Changing a nanobody against a Cdc45 homolog

The starting design is a 119-residue nanobody with no reliably predicted position on its target, the cell division control protein 45 homolog from Saccharolobus solfataricus. All structures and binding effects here are computed, not measured.

Target: MVKRNSKEIVMEVFLGEPNNQEIREVVRNVYSKDNLCLSAYYSIEPILFSFIISKNTKNSFTLSFIPEECETQIRLDANGKWIIDNKKKYFLGQNSFCSYLPITAEDVLPIVSCIITSTILDRRSLSEWELETIREMEKFDMTIEKNLKIPAYKTLPAFLSLMFSLDPYIPGISGNRENAISLIREVNASEISKLEDLNESQLNTLLFRIISTIVKENPKFTRDDIITDRFFYLDYDILELAFSLIYSFDTIGSNEILQFVLSSSYAEALISRFRQTLSKGFSINSIENKQSYYIVETSNLTSPLLAQIILLQLQKIRRDKMIVIRDNDRLFTSRFFIPSVKKEGLIKIDDRVKNLIGI

Starting design: EVQLVESGGGLVQPGGSLRLSCAASGFTFSSYAMAWYRQAPGKGRELVAGIYSGGSTYYADSVKGRFTISRDNAKNTLYLQMNSLRPEDTAVYYCARIEVGDKVTFDYWGQGTLVTVSS

Predicted complex (target, then binder):
Amino acid sequence: MVKRNSKEIVMEVFLGEPNNQEIREVVRNVYSKDNLCLSAYYSIEPILFSFIISKNTKNSFTLSFIPEECETQIRLDANGKWIIDNKKKYFLGQNSFCSYLPITAEDVLPIVSCIITSTILDRRSLSEWELETIREMEKFDMTIEKNLKIPAYKTLPAFLSLMFSLDPYIPGISGNRENAISLIREVNASEISKLEDLNESQLNTLLFRIISTIVKENPKFTRDDIITDRFFYLDYDILELAFSLIYSFDTIGSNEILQFVLSSSYAEALISRFRQTLSKGFSINSIENKQSYYIVETSNLTSPLLAQIILLQLQKIRRDKMIVIRDNDRLFTSRFFIPSVKKEGLIKIDDRVKNLIGI
Amino acid sequence: EVQLVESGGGLVQPGGSLRLSCAASGFTFSSYAMAWYRQAPGKGRELVAGIYSGGSTYYADSVKGRFTISRDNAKNTLYLQMNSLRPEDTAVYYCARIEVGDKVTFDYWGQGTLVTVSS
Repeated sequence: MVKRNSKEIVMEVFLGEPNNQEIREVVRNVYSKDNLCLSAYYSIEPILFSFIISKNTKNSFTLSFIPEECETQIRLDANGKWIIDNKKKYFLGQNSFCSYLPITAEDVLPIVSCIITSTILDRRSLSEWELETIREMEKFDMTIEKNLKIPAYKTLPAFLSLMFSLDPYIPGISGNRENAISLIREVNASEISKLEDLNESQLNTLLFRIISTIVKENPKFTRDDIITDRFFYLDYDILELAFSLIYSFDTIGSNEILQFVLSSSYAEALISRFRQTLSKGFSINSIENKQSYYIVETSNLTSPLLAQIILLQLQKIRRDKMIVIRDNDRLFTSRFFIPSVKKEGLIKIDDRVKNLIGI
Repeated sequence: EVQLVESGGGLVQPGGSLRLSCAASGFTFSSYAMAWYRQAPGKGRELVAGIYSGGSTYYADSVKGRFTISRDNAKNTLYLQMNSLRPEDTAVYYCARIEVGDKVTFDYWGQGTLVTVSS
């Protein structure tokens, strides 16, 4: 909230602060329904929210992507996030829908993953409400610590953690095995060292190099953007898991999210797939700014949504047009960008699709 | 009216096998994704295996290599072959219809069939 741009701050003052206790009560009432029809927009956060609720729905549950089909609705507009139930509107500001869910042991992993995914997609920090919600999970053995915003810094060799970093995206390092190894050697660490094993001198040198590199593309980047609250549950790094969810959601579809919500052990498959994909290396080679879309030429980066996350950090695009990936002679996007096509995952841009979306 | 009826559960020793069946009626079975879920005492529902209308399958890691989901569209029947059963596989197993497209619906569940794996 405090770190938002001036337009967002003005809109929140005009609309008022979220009434978090009232919203929690509305969500608890929705969560407790025996039969639920829920209309939502096609994105990973409302889908996670809906699937977590579906575990508690005793008789029937429908998640509809047809606007206003259901009395219970999850909406996003220029002002923020809304729940609509029985024609009453409840303003959430920017807070994740999942931050209002009842917290049970079975749902800790899906809920915290939903909240963290929301901050990644929205390009924002956690709100005080969201952080309070995650702190309630400490009674279920959630671990919270201030540390590097680099994936798997406790468990992977440091060069892989750096290579796999998509937020922050580290120019020349992210997706580049040789350069990631070279950076670790530059700080006098073994290639098999983990980032958490670095001494203070090695860590400070590494942070200086990373920040210096990122600042060339994003002058506002600071230490506070790479030293942040980190969350761990059942040995999962929630940041890495959130990106793994985004990847599988965007490239395969919403059924991957359902499997994760209904079986927390599916997190292992999500993370393994993501690591295997990133270990091949990747690059963004060029960007064409078309009237109604960006064409992004990539090597081994197949998720249009992850490409958007990277390019927004590099200030190469605005959040105003869909992303089309060109990988050799293939042109494709994902259902996230053209939800009206009603096909899960990656969508080839052929003449039929062009006609459906008017391009 | 949509109906899903599970059968084939029972008591079996560790290392044993069972085959579960789910008889479906009231809808065009071949057009839907189908799944097996299970619920152990005191736990939430867990996806075990799924099969898309086009035949692609997926499995929870805890059962991969031991369980096989299949379907017979001519008989409107979903199957789960469970091999190398372990005590932790003890649960009520449910058949579910899944519609994914402009809606996601799992409003049709069977009554379940109990599988007990114990020595």

Numbering runs sequentially along each chain, not by an antibody scheme. Each design is made from, and compared with, the incumbent, meaning the best design so far.

Design 1. Is Y58T in CDR2 with V104K in CDR3 affinity-enhancing, affinity-reducing or neutral? Prediction: Neutral. Neither version settles convincingly on the target, so there are no dependable contacts to compare. The start remains the incumbent.

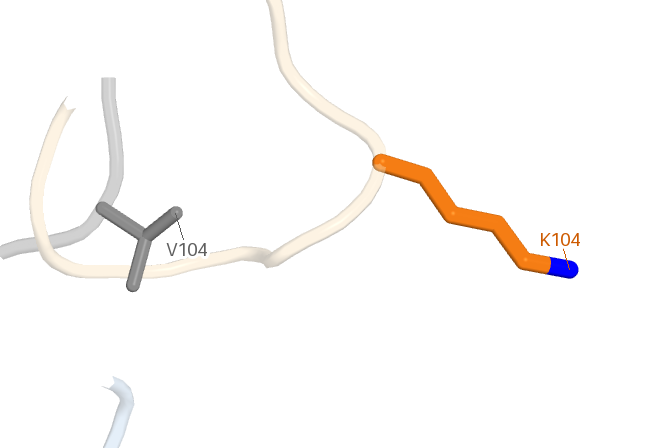
V104K, with the old binder laid onto the new pose and no target residue near enough to draw; close-ups show old side chains gray, new ones orange and target residues blue. Only one of the repeated predictions is pictured each time, with dashes for its possible hydrogen bonds; the description keeps to bonds found in a majority of the models.

Design 2. Do G50A and Y52F in CDR2, with F106T in CDR3, give the target a stronger partner? Prediction: No, an equally poor one. The binder's placement stays uncertain, and the changes are dropped.

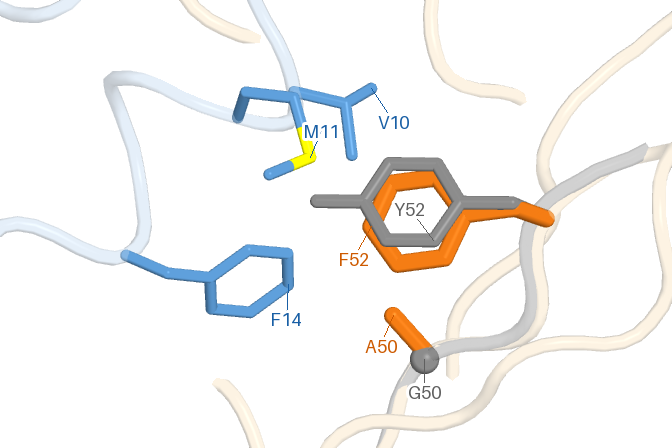
Y52F and G50A with target V10, M11 and F14, the old binder laid onto the new pose.

Design 3. Do A35Y in CDR1 and T105I in CDR3 damage binding? Prediction: No, it likely stays just as poor. No trustworthy interface emerges, and neither change is kept.

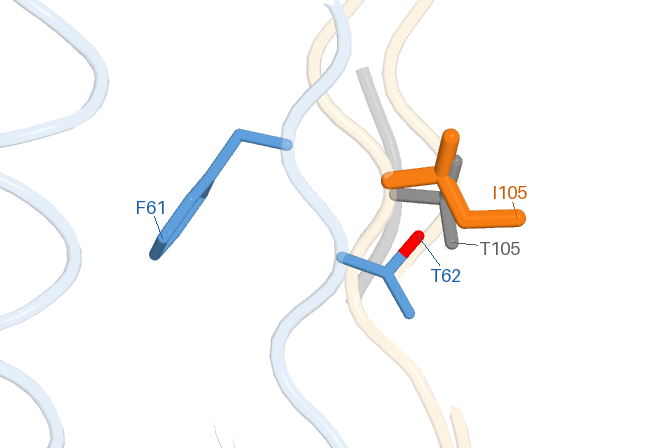
T105I with target F61 and T62.

Design 4. How does the CDR3 variant D102Q bind compared with the incumbent? Prediction: Just as poorly. Removing this negative charge leaves the pose unresolved, so the start stays.

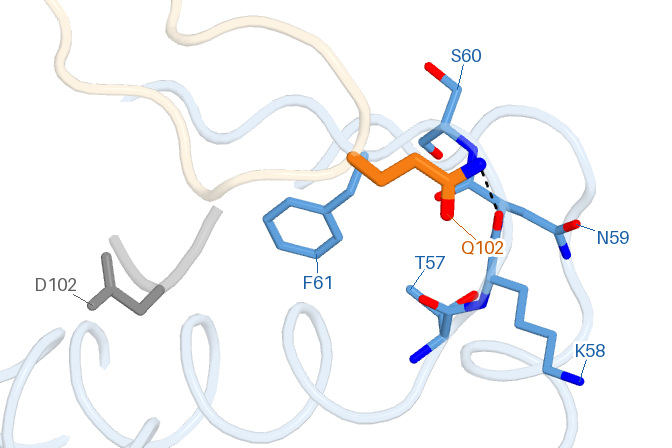
D102Q with target T57 through F61, the old binder laid onto the new pose.

Design 5. Do K103D and D107I in CDR3 enhance affinity, reduce it or leave it alone? Prediction: They enhance it greatly. The binder now has a defined pose. D103 forms salt bridges with target R335 and K342 and rests against target I66, while I107 lies against target F61. Their backbones hydrogen-bond to those of target F65 and F61 respectively, suggesting that CDR3 pairs with the edge of a target strand. An acid facing basic residues and a hydrophobic group facing an aromatic ring both make chemical sense, though neither change is tested alone. Both carry forward.

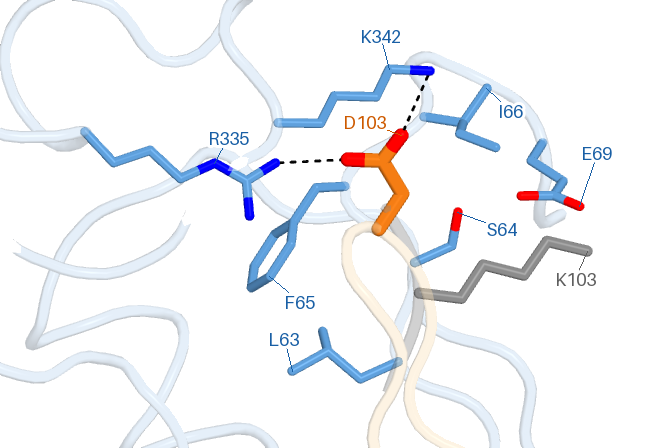
K103D with target F65, I66, R335 and K342.

Design 6. Does D102N in CDR3 make a stronger partner than the incumbent? Prediction: No, an equivalent one. Either residue touches target K342 and hydrogen-bonds through its backbone to target R335, which needs no side-chain charge. Asparagine adds a hydrogen bond to the target K342 backbone without evident benefit. D102 stays.

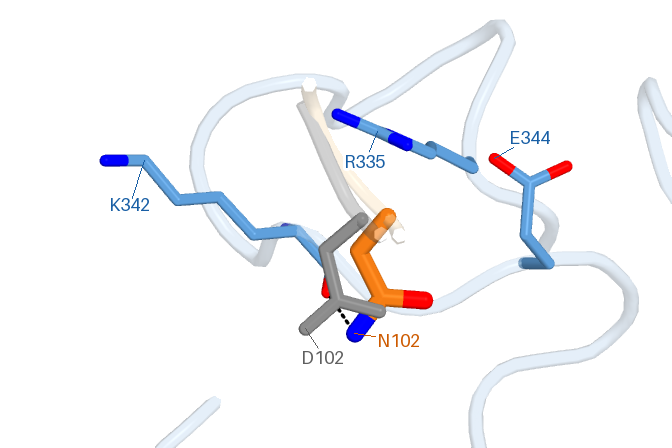
D102N with target R335, K342 and E344.

Design 7. Do Y52F in CDR2 and V104R in CDR3 damage the interface? Prediction: No, they likely benefit binding. R104 keeps valine's contact with target S64 and adds a salt bridge to target E69. Y52 only grazes target Q259, and F52 makes no lasting contact. The long, positive arginine is the likelier cause, but the changes come together and both are kept.

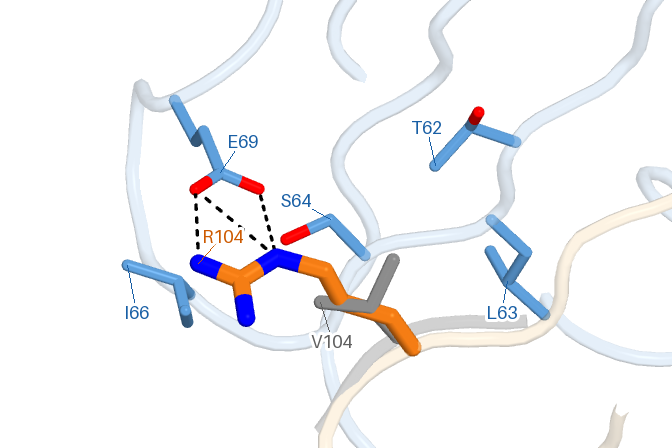
V104R with target T62, S64, I66 and E69.

Design 8. How does binding compare with the incumbent's after V100R and T105I in CDR3? Prediction: It is weaker. V100 only brushes target N255 and L258, whereas R100 lies against target N255, hydrogen-bonds to target S254 and forms a salt bridge with target E344. I105 keeps threonine's contact with target F51 and backbone pairing with target L63, adding packing against the latter. Elsewhere, binder R45, L47 and D102 lose contacts, so local gains may come at the expense of the wider fit. The incumbent stays.

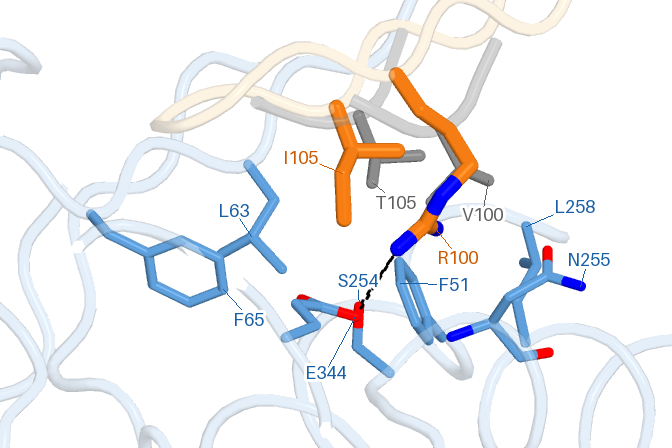
T105I and V100R with target F51, L63, S254, N255 and E344.

Design 9. Is M34A in CDR1 with T105I affinity-enhancing, affinity-reducing or neutral? Prediction: Probably affinity-reducing. Position 34 has no stable target contact either way, and I105 again adds packing against target L63. Binder Y58 gains hydrogen bonds, but D102 and Y108 lose packing and D103 loses its salt bridge to target R335, which may outweigh the gains. Both changes are dropped.

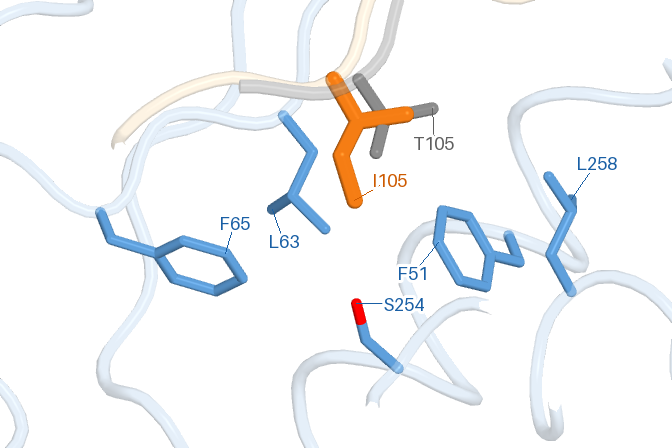
T105I with target F51, L63, F65, S254 and L258.

Design 10. Do A35Y and the framework change L47F give the target a stronger partner? Prediction: No, a comparable one. Y35 just reaches target Q259, where alanine makes no contact, and F47 extends leucine's contact with target L262 to target S263. The extra aromatic bulk seems to add little and is not kept.

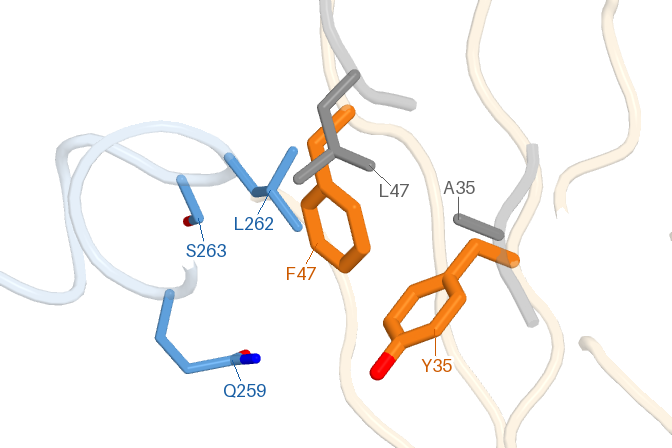
L47F and A35Y with target Q259, L262 and S263.

Design 11. Does F106T in CDR3 harm the interface? Prediction: No, binding likely improves. Phenylalanine rests against target T62, whereas threonine hydrogen-bonds to it. Binder R104 now touches that residue too, although L47 loses contact with target L262. A small, polar, strand-favoring residue may suit this spot and leave room for the arginine. F106T carries forward.

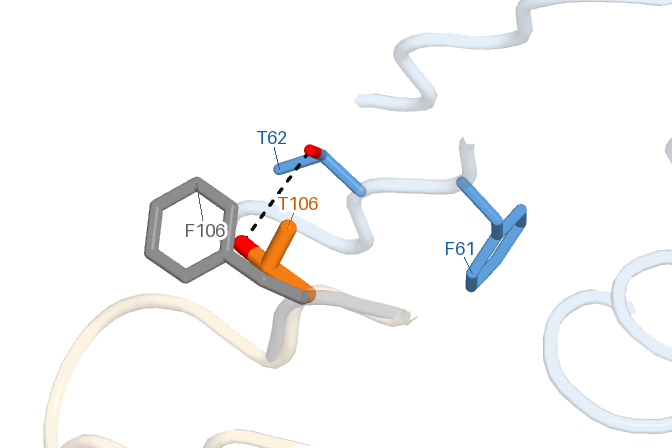
F106T with target F61 and T62.

Design 12. How does the variant with M34A and A35Y in CDR1 bind? Prediction: About as the incumbent does. Position 34 stays out of contact. Y35 gains packing against target L262, while binder V100 loses its contact with target N255, perhaps an even trade. Neither change is kept.

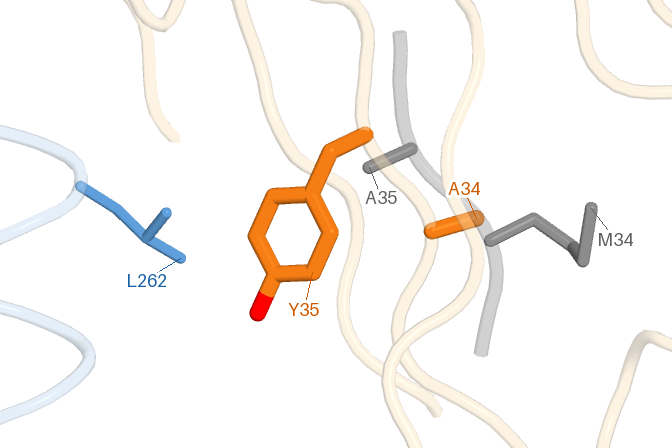
A35Y and M34A with target L262.

Design 13. Do A35Y and the framework change A49S raise affinity, lower it or leave it unchanged? Prediction: They raise it. Neither position holds a target contact before or after, so direct contacts do not explain the gain. The backbone of binder L47 gains a hydrogen bond to target S263, hinting at an indirect shift in the framework. The pair carries forward.

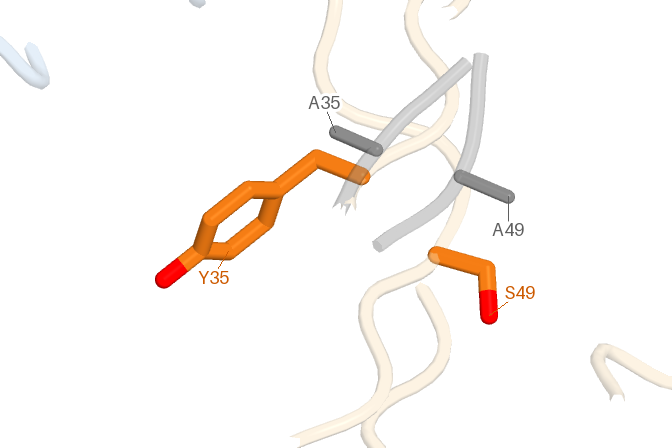
A35Y and A49S, with no target residue near enough to draw.

Design 14. Do I98Y and T105I in CDR3 make a stronger partner? Prediction: No, a much weaker one. Y98 presses against target L258 and L262, which isoleucine only skims, and I105 keeps threonine's contacts. However, binder L47 loses its hydrogen bond to target S263, V100 its contact with target N255, and D103 its salt bridge to target R335. The added bulk may push the binder out of place. The incumbent stays.

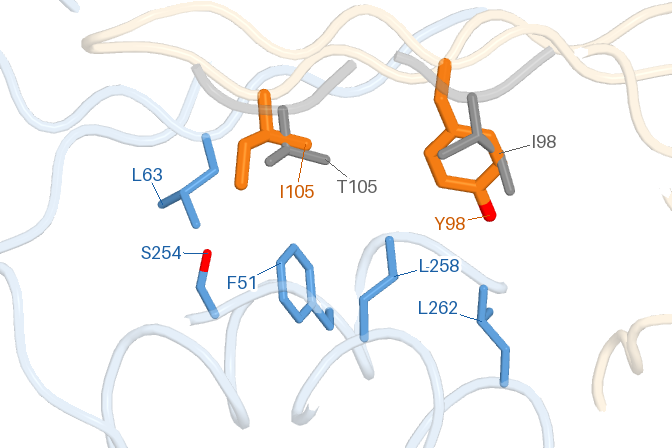
T105I and I98Y with target F51, L63, L258 and L262.

Design 15. Does L47F alone damage the interface? Prediction: No, binding likely holds. The hydrogen bond to target S263 comes from the binder's backbone and survives the swap. D103 loses its salt bridge to target K342, while binder E1, R45 and E46 gain contacts. L47 is retained.

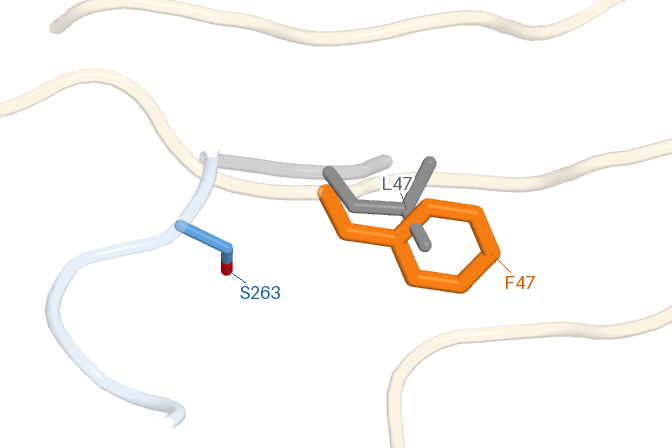
L47F with target S263.

Design 16. How does the combination of L47F, I98Y and T105I bind? Prediction: Far more weakly than the incumbent. F47 trades a backbone hydrogen bond for packing against target L262 and S263, Y98 leans on target L258, and I105 adds packing against target L63. Binder V100 again loses target N255, and D103 its bridge to target R335. Since L47F alone is neutral, the CDR3 pair is the likely cause, as in design 14. Nothing is kept.

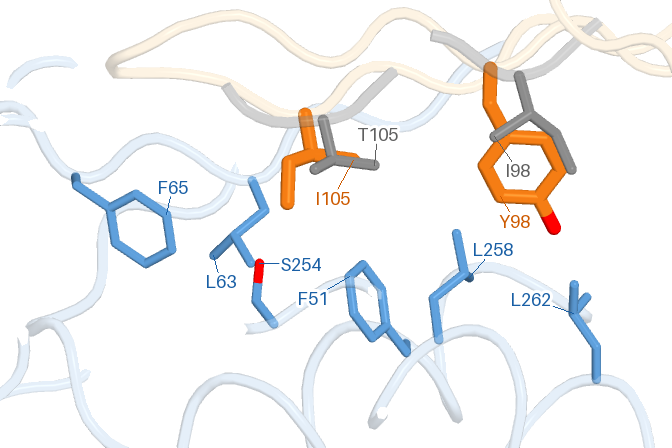
T105I and I98Y with target F51, L63, F65, L258 and L262.

Design 17. Are D103Y, T105S and I107W in CDR3 together affinity-enhancing, affinity-reducing or neutral? Prediction: Strongly affinity-reducing. All three positions keep their backbone pairing. Y103 gains a hydrogen bond to the target S340 backbone but gives up both salt bridges. S105, lacking threonine's methyl group, loses target F51, while W107 adds contacts with target F51 and S54. Lost charge pairing, lost packing and crowding could each contribute. The incumbent stays.

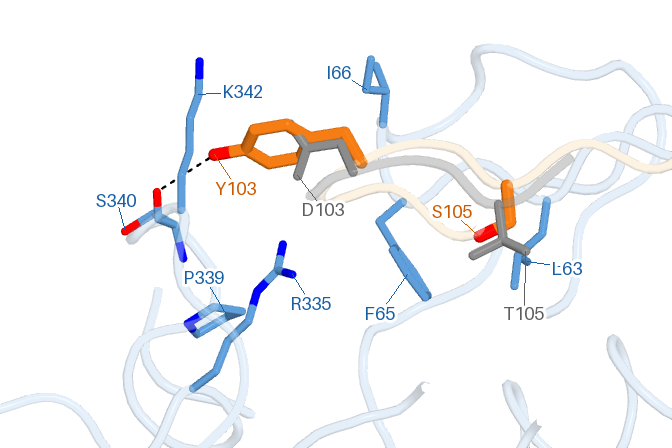
D103Y and T105S with target L63, F65, R335, S340 and K342.

The best overall is design 13, which carries A35Y, A49S, Y52F, K103D, V104R, F106T and D107I. It is predicted to bind far better than the start, through a confidently modelled interface.

Final design: EVQLVESGGGLVQPGGSLRLSCAASGFTFSSYAMYWYRQAPGKGRELVSGIFSGGSTYYADSVKGRFTISRDNAKNTLYLQMNSLRPEDTAVYYCARIEVGDDRTTIYWGQGTLVTVSS

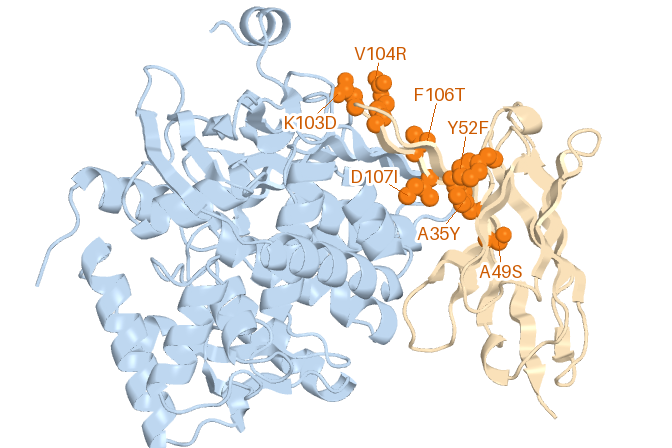
The final complex, target pale blue and binder pale orange, with side chains that differ from the start as orange spheres.

What does this target want from a binder? The predictions favor a CDR3 whose backbone at 103, 105 and 107 pairs with target F65, L63 and F61. Along that stretch they favor an acid at 103 for target R335 and K342, a long positive side chain at 104 for target E69, threonine at 105 for target F51, a small polar residue at 106 for target T62, and a medium-sized hydrophobic residue at 107 for target F61. Of these preferences, only the one at 106 rests on a single change.

The framework supports this pairing. Binder Y37 and W109 place aromatic rings against target L262, while R45 and L47 make backbone hydrogen bonds to target S264 and S263. Asparagine at 102 and phenylalanine at 47 appear tolerated.

The predictions disfavor combining D103Y, T105S and I107W, and adding bulk at 98 or 100 alongside T105I. Once a pose exists, every design with T105I fares worse or probably worse, though that change is never tried alone. Extra local contacts tend not to help predicted binding when established ones are lost, notably the salt bridge from binder D103 to target R335.